# Design review: a minibinder for a Lactobacillus WYL domain-containing protein

Target, a WYL domain-containing protein from Lactobacillus: MQLRYYLHKFQKVEISINQDSLINRKELVTSFKQYETEYYQISYRCILTKEGEQKIQYNSYPRMNIIHDKGKIYLDGKYNRGELHYLVNYLISLGSNVKIIYPDELKESYLNQLKEIVQQYD

Starting binder: GPNFAAVSQALTAAFRSPRFRRAPRERQQEVLVRIAEEKGNFSPEQLAELKRALAEGGARGFVEEFLSLQ

Predicted structure:
Amino acid sequence: MQLRYYLHKFQKVEISINQDSLINRKELVTSFKQYETEYYQISYRCILTKEGEQKIQYNSYPRMNIIHDKGKIYLDGKYNRGELHYLVNYLISLGSNVKIIYPDELKESYLNQLKEIVQQYD
Amino acid sequence: GPNFAAVSQALTAAFRSPRFRRAPRERQQEVLVRIAEEKGNFSPEQLAELKRALAEGGARGFVEEFLSLQ
């Protein structure tokens, strides 16, 4: 780690003249982040228990909204494909306090993760 | 050695492309691998690591692994 830091620092001094490589990297990172966040935003909805709502208020996830309607507590949000596994892990942390309504891809990923967890005990 | 500039430019173009963005996930992943195979001049070991990163982390894992090879 220390040696890699020093080599990287030394190369930055010598490569400070090579602006094209830095521009290419910056453009790639920018285009990828834009692709992730702007072009395949996926809406989802879950039903929460009262305890689930309390857990979310204590430790929330970005772009979530809680909606109370006709005696049910809904969790509405958006995600992109790049954060699917993070969202699944977050929803698993809610335990039995969450039920995924849509989309099917999120529900299937969530259920598959639970299957893998349970299979550790077979 | 590896052609990092050609791969970077091709990946950037793909991520900006409406055709790429509308493609199914599996087709998007095929495009990323094809770019690395056709333009990258990567060693077999480097290409294997890119494919592994894609399988484990999707497009994000692929891009992060590619940047780490530089």
């Amino acid at each position: 780690m220390q040696l890699r830091y020093y080599l990287h620092k030394f190369q930055k001094v010598e490569i400070s003249i090579n602006q094209d490589s830095l521009i290419n990297r910056k453009e790639l990172v920018t285009s990828f982040k834009q692709y992730e966040t702007e072009y395949y935003q996926i809406s989802y909805r879950c039903i929460l228990t009262k305890e689930g709502e309390q857990k979310i208020q204590y430790n929330s996830y970005p772009r979530m909204n809680i909606i109370h309607d006709k005696g049910k507590i809904y969790l509405d949000g958006k995600y992109n494909r790049g954060e699917l596994h993070y969202l699944v892990n977050y929803l698993i942390s809610l335990g039995s306090n969450v039920k995924i309504i849509y989309p099917d891809e999120l529900k299937e990923s969530y259920l598959n993760q639970l299957k893998e967890i349970v299979q550790q005990y077979d | 050695g590896p052609n990092f500039a050609a791969v970077s430019q091709a990946l950037t173009a793909a991520f900006r492309s409406p055709r790429f963005r509308r493609a199914p996930r599996e087709r998007q992943q095929e495009v990323l691998v094809r770019i690395a195979e056709e333009k990258g001049n990567f060693s077999p070991e480097q290409l294997a690591e890119l494919k592994r990163a894609l399988a484990e982390g999707g497009a994000r894992g692929f891009v992060e692994e590619f940047l780490s090879l530089q």

All structures and outcomes described here are model predictions, and none was measured experimentally.

## Round 1

The binder edits Phe20→Gln and Arg21→Tyr in helix 2, with Arg60→Gln in helix 5, ranked worse than the starting design. Phe20 had packed against target Tyr35, Arg21 had hydrogen-bonded to target Tyr39, and Arg60 had rested on target Phe32 while forming a salt bridge with Glu36. The variant could not be placed reliably. Losing an aromatic contact and both positive charges may have been too much at once.

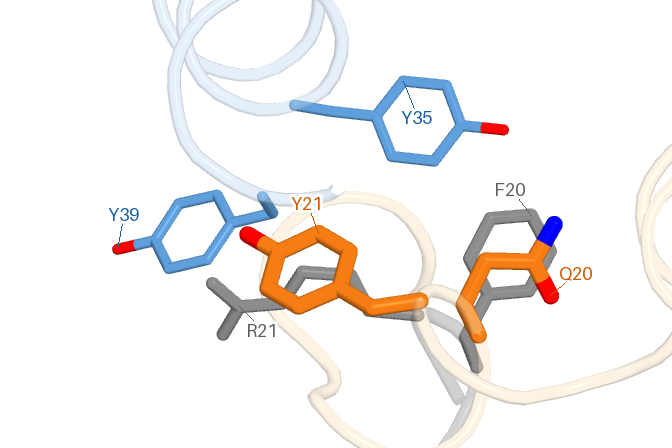
Arg21→Tyr and Phe20→Gln overlaid on the earlier pose near target Tyr35 and Tyr39, with old side chains gray, new ones orange and target residues blue. Only one of the repeated predictions is pictured each time, with dashes for its possible hydrogen bonds; only those that persist from model to model count as bonds in the text.

## Round 2

Ala5→Asp, in helix 1, brought a predicted gain and became the current lead. Alanine had only grazed target Asn24. Aspartate hydrogen-bonded to both Ser21 and Asn24 of the target, and binder Ser8 and Gln9 also settled against Asn24. A short carboxylate can accept hydrogen bonds from hydroxyl and amide groups, which probably helped anchor this end of the helix.

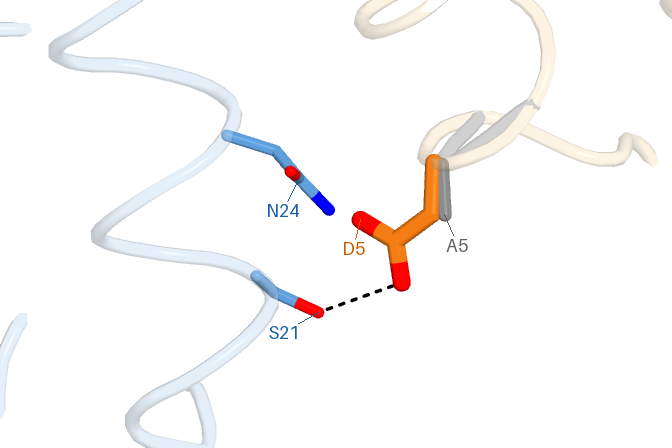
Ala5→Asp beside target Ser21 and Asn24, with the old binder overlaid on the new pose.

## Round 3

Predicted affinity fell with Glu56→Ala in helix 4, Arg60→Val in helix 5 and Gln70→Tyr at the C-terminus. Position 56 had no stable contact in either form, and valine still packed on target Phe32. Tyr70 replaced a hydrogen bond to target Arg25 with packing. Binder Ser8 and Gln9 stopped packing on target Asn24, although Ser8 gained a hydrogen bond to its backbone. These exchanges did not single out a cause.

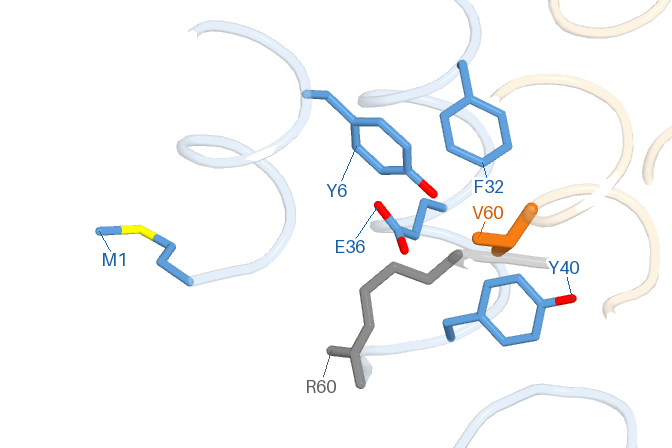
Arg60→Val near target Phe32, Glu36 and Tyr40.

## Round 4

Combining Glu56→Ala and Arg60→Val with Glu65→Met, in helix 5, also gave a predicted loss. The binder shifted, but Val60 kept the contact with target Phe32, and positions 56 and 65 made no lasting contacts before or after. The contacts left the loss unexplained.

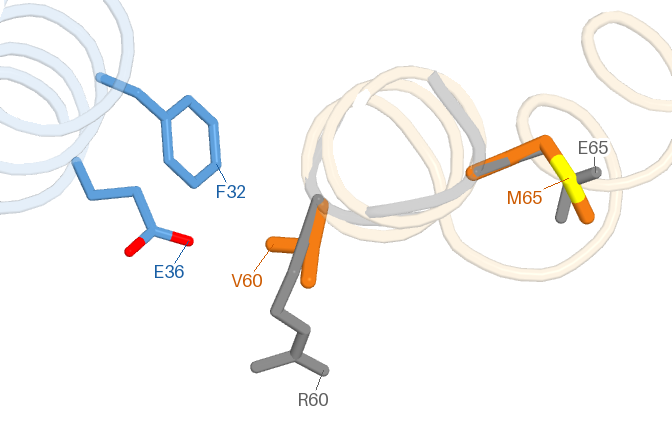
Arg60→Val and Glu65→Met with target Phe32 and Glu36, the old binder overlaid on the new pose.

## Round 5

With Arg60→Gln, Val63→Ala and Glu64→Ser, all in helix 5, predicted affinity was lower. Gln60 stayed on target Phe32, but Ala63 hardly reached the ring that valine had packed against, and Ser64 lost glutamate's contact with target Tyr5. The pose moved, bringing binder Leu67 onto target Leu28. That contact apparently did not compensate for the smaller side chains.

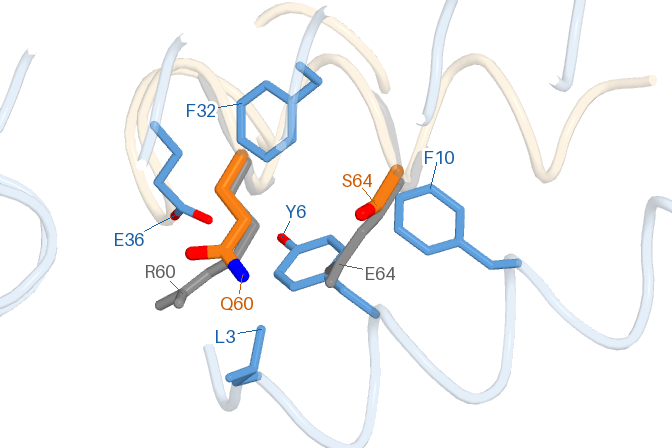
Arg60→Gln and Glu64→Ser near target Tyr6, Phe32 and Glu36, the old binder overlaid on the new pose.

## Round 6

Arg60→Lys left predicted affinity essentially unchanged, and the current lead was kept. Although the binder shifted, lysine packed on target Phe32 as arginine had. Both have a long aliphatic stem, suggesting that this contact did not depend on arginine's guanidinium group.

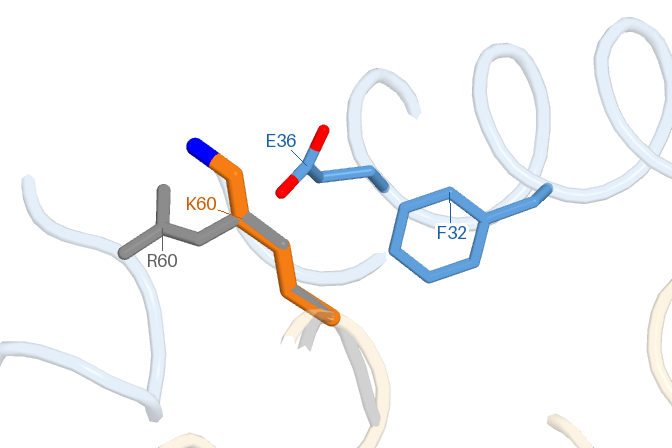
Arg60→Lys beside target Phe32 and Glu36, the old binder overlaid on the new pose.

## Round 7

A variant carrying Asp5→Asn and Phe15→Leu in helix 1 and Arg22→Trp in helix 2 ranked worse. Asn5 preserved the hydrogen bonds to target Ser21 and Asn24 but no longer packed on Ser21. Phe15 had spanned target Leu28, Ser31, Phe32 and Tyr35, whereas leucine missed Leu28. In the shifted pose, Trp22 newly reached target Glu83, binder Arg16 hydrogen-bonded to target Ser31, and binder Val63 met target Leu28. Poorer filling of the hydrophobic patch at position 15 was a plausible, untested cause.

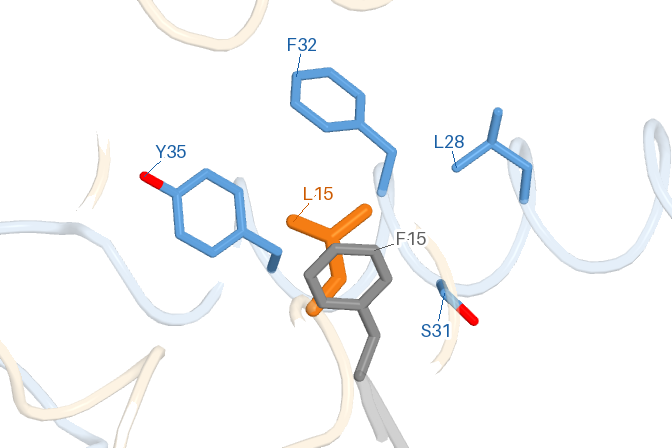
Phe15→Leu among target Leu28, Ser31, Phe32 and Tyr35.

## Round 8

Phe20→His in helix 2, together with Val63→Ser and Glu64→Asp in helix 5, produced a large predicted loss. The original residues had packed on target Tyr35, Phe32 and Tyr5, respectively, and no dependable pose emerged without them. Histidine and serine are more polar than the residues they replaced, so they probably made poorer partners for these aromatic rings.

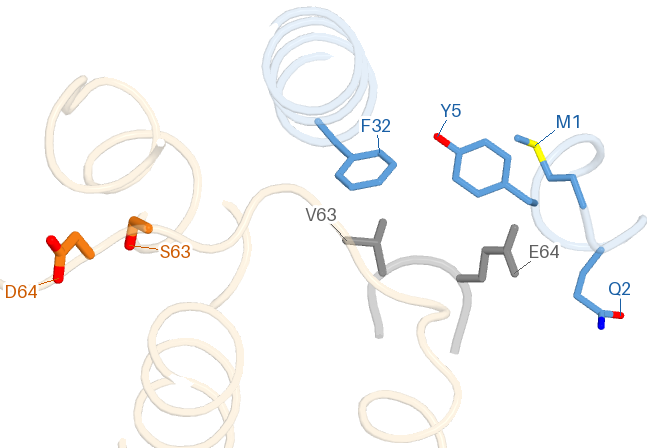
Glu64→Asp and Val63→Ser overlaid on the earlier pose near target Tyr5 and Phe32.

## Round 9

Predicted affinity rose with Leu54→Ala and Glu56→Ala in helix 4 plus Arg60→Val, and all three were carried into the current lead. The pose shifted. Val60 now packed on the target's loop residues Tyr40 and Pro62 as well as Phe32, and Ala56 brushed target Tyr61. In helix 3, binder Arg25 formed a salt bridge with target Glu83 and packed on Tyr86.

Ala56 and Val60 had also appeared in the losses of rounds 3 and 4, so their value seemed to depend on context. Position 54 made no stable target contact in either form, but trimming it may have let the helices settle differently.

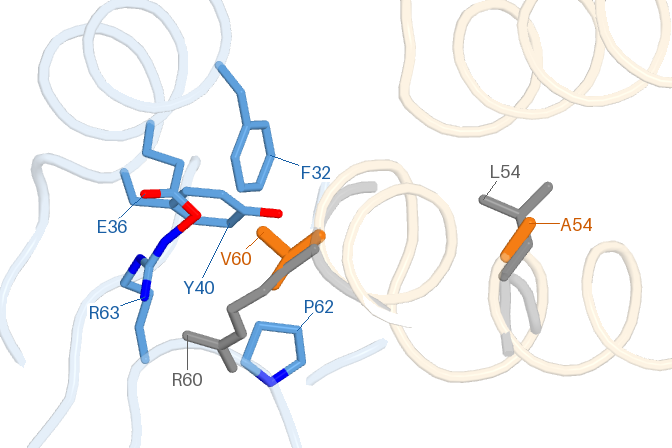
Arg60→Val and Leu54→Ala with target Phe32, Tyr40 and Pro62, the old binder overlaid on the new pose.

## Round 10

Asn3→Asp in the N-terminal loop, Glu49→Arg in helix 4 and Gln70→Tyr together lowered predicted affinity. Positions 3 and 49 had no persistent target contact before or after. Tyr70 gave up glutamine's hydrogen bond to target Arg25 and made only glancing contact, while binder Phe4 came to pack on that arginine. This trade did not clearly account for the result.

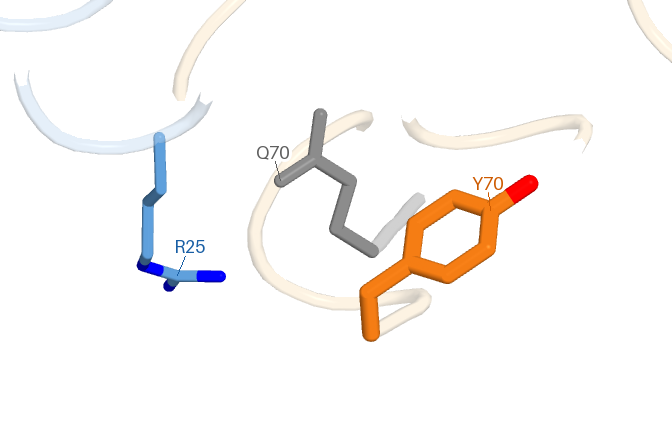
Gln70→Tyr beside target Arg25.

## Round 11

The combination of Asn3→Asp, Glu65→Met and Gln70→Tyr ranked worse than the current lead. Neither position 3 nor 65 engaged the target, and the hydrogen bond from position 70 to target Arg25 again disappeared. Binder Phe4 gained packing on target Ser21 and Arg25, as did binder Arg16 on target Ser31, but Val60 lost target Tyr40. The added contacts were evidently not enough.

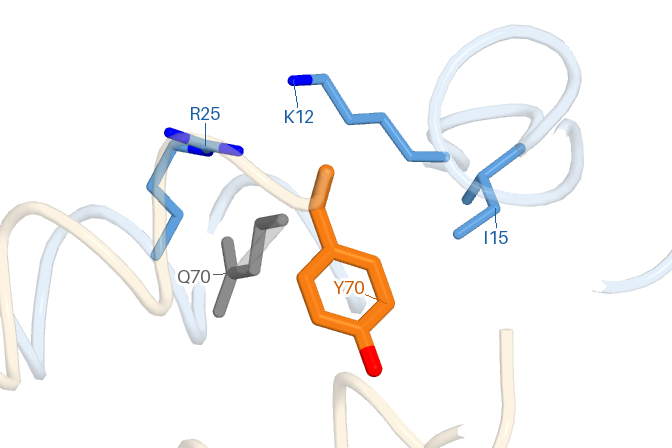
Gln70→Tyr near target Lys12, Ile15 and Arg25.

## Round 12

Predicted affinity fell sharply with Asp5→Ile in helix 1, Gln28→Ser in helix 3 and Ala59→Glu in helix 5. The pose became uncertain, and each edit offered a possible reason. Isoleucine could not reproduce Asp5's hydrogen bonds to target Ser21 and Asn24. Serine was probably too short to replace Gln28, which had hydrogen-bonded to target Tyr35 and packed on Tyr35 and Tyr39. Glutamate added bulk and charge where Ala59 had sat against target Tyr35.

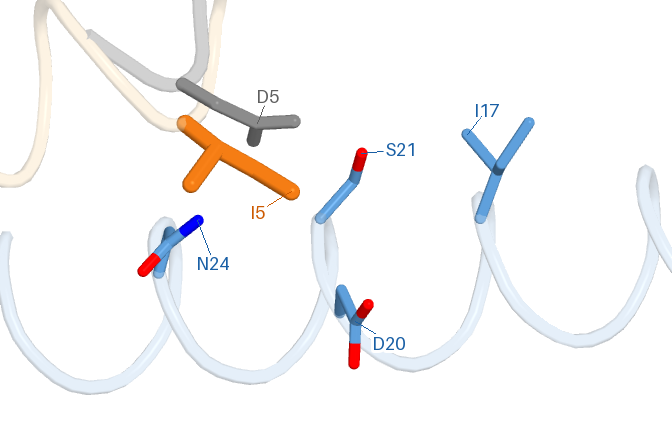
Asp5→Ile overlaid on the earlier pose near target Asp20, Ser21 and Asn24.

## Round 13

On its own, Asn3→Asp gave a predicted loss. Neither residue made a stable contact with the target, although binder Arg25 lost its packing on target Tyr86. The effect was presumably indirect, and the contacts did not reveal how it arose. The same edit may have contributed to the losses in rounds 10 and 11.

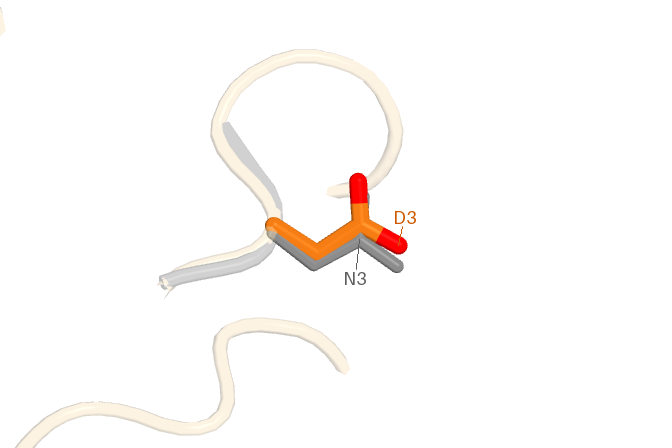
Asn3→Asp, the old binder overlaid on the new pose, with no target residue close enough to draw.

## Round 14

Glu49→Arg, Glu65→Met and Gln70→Tyr ranked better together and joined the current lead. Positions 49 and 65 still did not engage the target. Tyr70 only skimmed target Arg25, giving up the hydrogen bond, while binder Phe4 packed on that arginine and binder Ser8 stopped packing on target Asn24.

Similar changes had accompanied the losses in rounds 10 and 11, so the contacts explained little. Unlike those variants, this one kept Asn3. Removing two negative charges and adding a positive one might also have suited the target's nearby glutamates, but none of the three edits was tested alone.

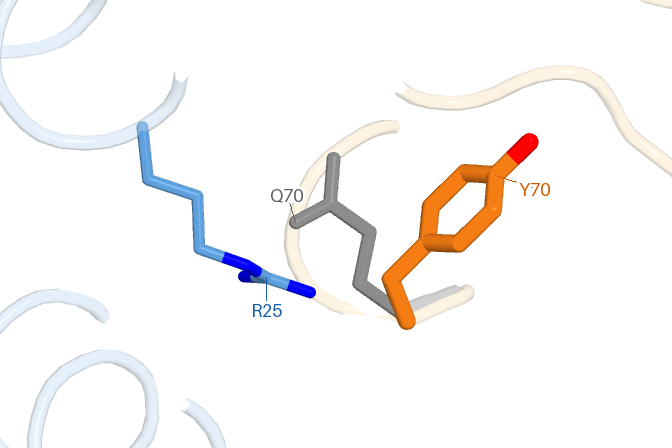
Gln70→Tyr beside target Arg25, the old binder overlaid on the new pose.

## Round 15

Gly57→Pro, in helix 4, made predicted affinity much lower. Glycine had lightly touched target Tyr40 and Pro62, and proline packed on target Tyr61 and Pro62. Binder Tyr70 gained packing on target Arg25, and Ser8 a hydrogen bond to the backbone of target Asn24. However, Val60 lost target Glu36 and Tyr40, and Phe4 lost target Arg25. Proline's rigid ring probably disturbed the backbone that positioned Val60.

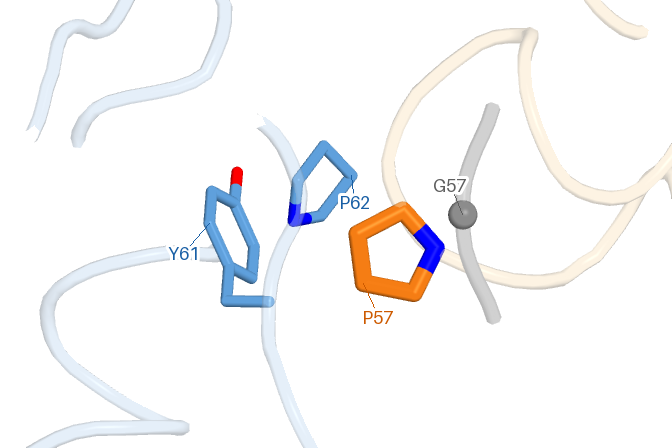
Gly57→Pro beside target Tyr61 and Pro62.

## Round 16

Asp5→Glu, Arg21→His and Tyr70→Phe resulted in a predicted loss. The longer Glu5 lost the hydrogen bonds to target Ser21 and Asn24, and binder Gln9 lost its own to Asn24, although Phe4 now packed there. His21 stayed on target Tyr35 but replaced arginine's salt bridge to target Glu38 with a hydrogen bond and packing. Binder Val60 lost target Glu36, and position 70 remained marginal. The weakened polar contacts were the likeliest explanation.

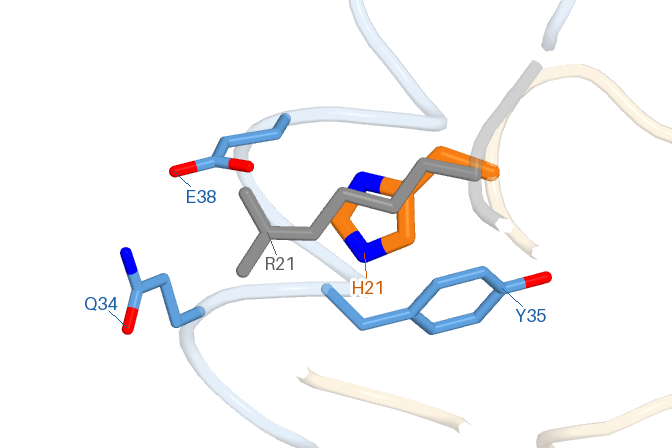
Arg21→His near target Gln34, Tyr35 and Glu38.

## Round 17

The single edit Glu64→Ile, in helix 5, ranked far worse. Glu64 had no stable target contact in the current lead, yet the variant could not be positioned with confidence. The contacts gave no explanation, though a branched hydrophobe may have been unsuitable at a probably exposed site.

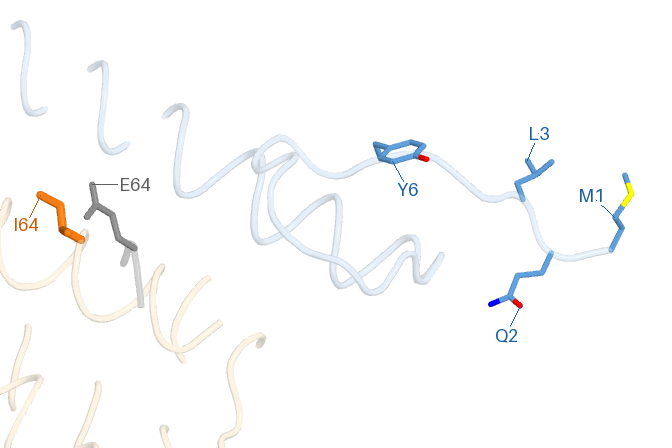
Glu64→Ile near target Met1, Gln2, Leu3 and Tyr6.

## Round 18

A large predicted loss followed Phe15→Leu and Arg16→Lys in helix 1 with Gln28→Glu in helix 3, and no reliable pose was found. Phe15 had covered the patch around target Phe32, while Arg16 had only grazed target Glu27 and Ser31. Gln28 had hydrogen-bonded to target Tyr35, and glutamate there may have been repelled by nearby target Glu38. As in round 7, the effect of Leu15 could not be separated from the others.

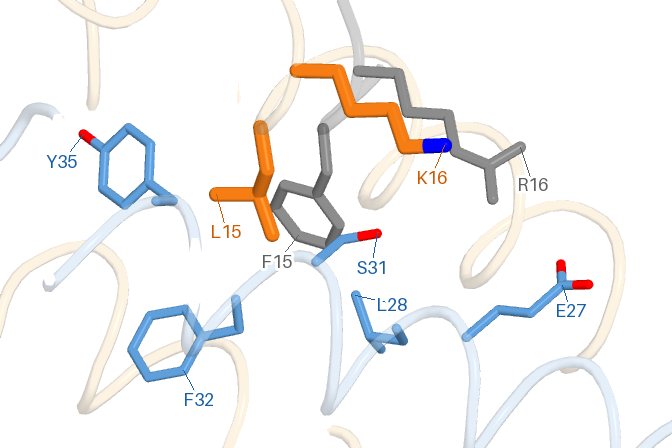
Phe15→Leu and Arg16→Lys near target Glu27, Leu28, Ser31, Phe32 and Tyr35.

## The final design

The best design came from round 14 and carried Ala5→Asp, Glu49→Arg, Leu54→Ala, Glu56→Ala, Arg60→Val, Glu65→Met and Gln70→Tyr. It ranked far better than the start, with a confidently predicted interface.

Final binder: GPNFDAVSQALTAAFRSPRFRRAPRERQQEVLVRIAEEKGNFSPEQLARLKRAAAAGGAVGFVEMFLSLY

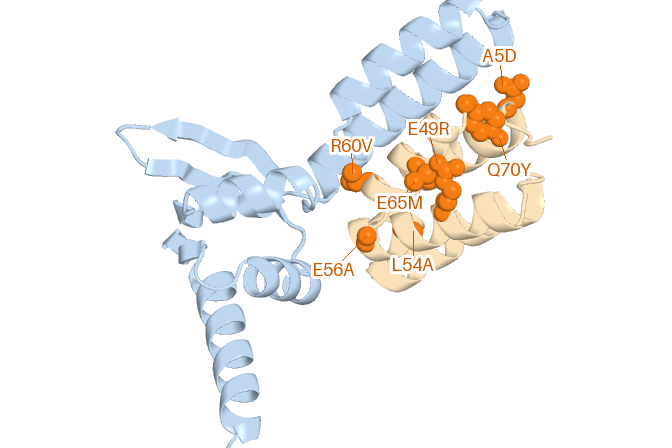
The final complex, with the target pale blue, the binder pale orange and side chains that differ from the start as orange spheres.

## What this target wants

The predictions favored hydrophobic coverage of the target helix bearing Leu28, Phe32 and Tyr35. Binder Phe15 spanned this patch, with Leu11 and Phe66 on Leu28, Val63 on Phe32, and Phe20 and the small Ala59 on Tyr35. Binder Thr12 added a hydrogen bond to the Leu28 backbone. Val60 extended the packing to target Tyr40 and Pro62, but was favored only when introduced with Ala54 and Ala56.

Around this core, the favored polar partners were binder Asp5 for target Ser21 and Asn24, Gln9 for Asn24, Gln28 for Tyr35, Arg21 for Glu38, Arg25 for Glu83 and Glu26 for Tyr86. The short carboxylate of Asp5 was the only predicted gain traced to a single edit.

The predictions argued most directly against Pro57, Ile64 and Asp3, each unfavorable alone despite replacing a residue with little or no target contact. Evidence from combined edits also discouraged smaller or more polar residues at binder positions 15, 20 and 63, and replacing Asp5, Arg21 or Gln28.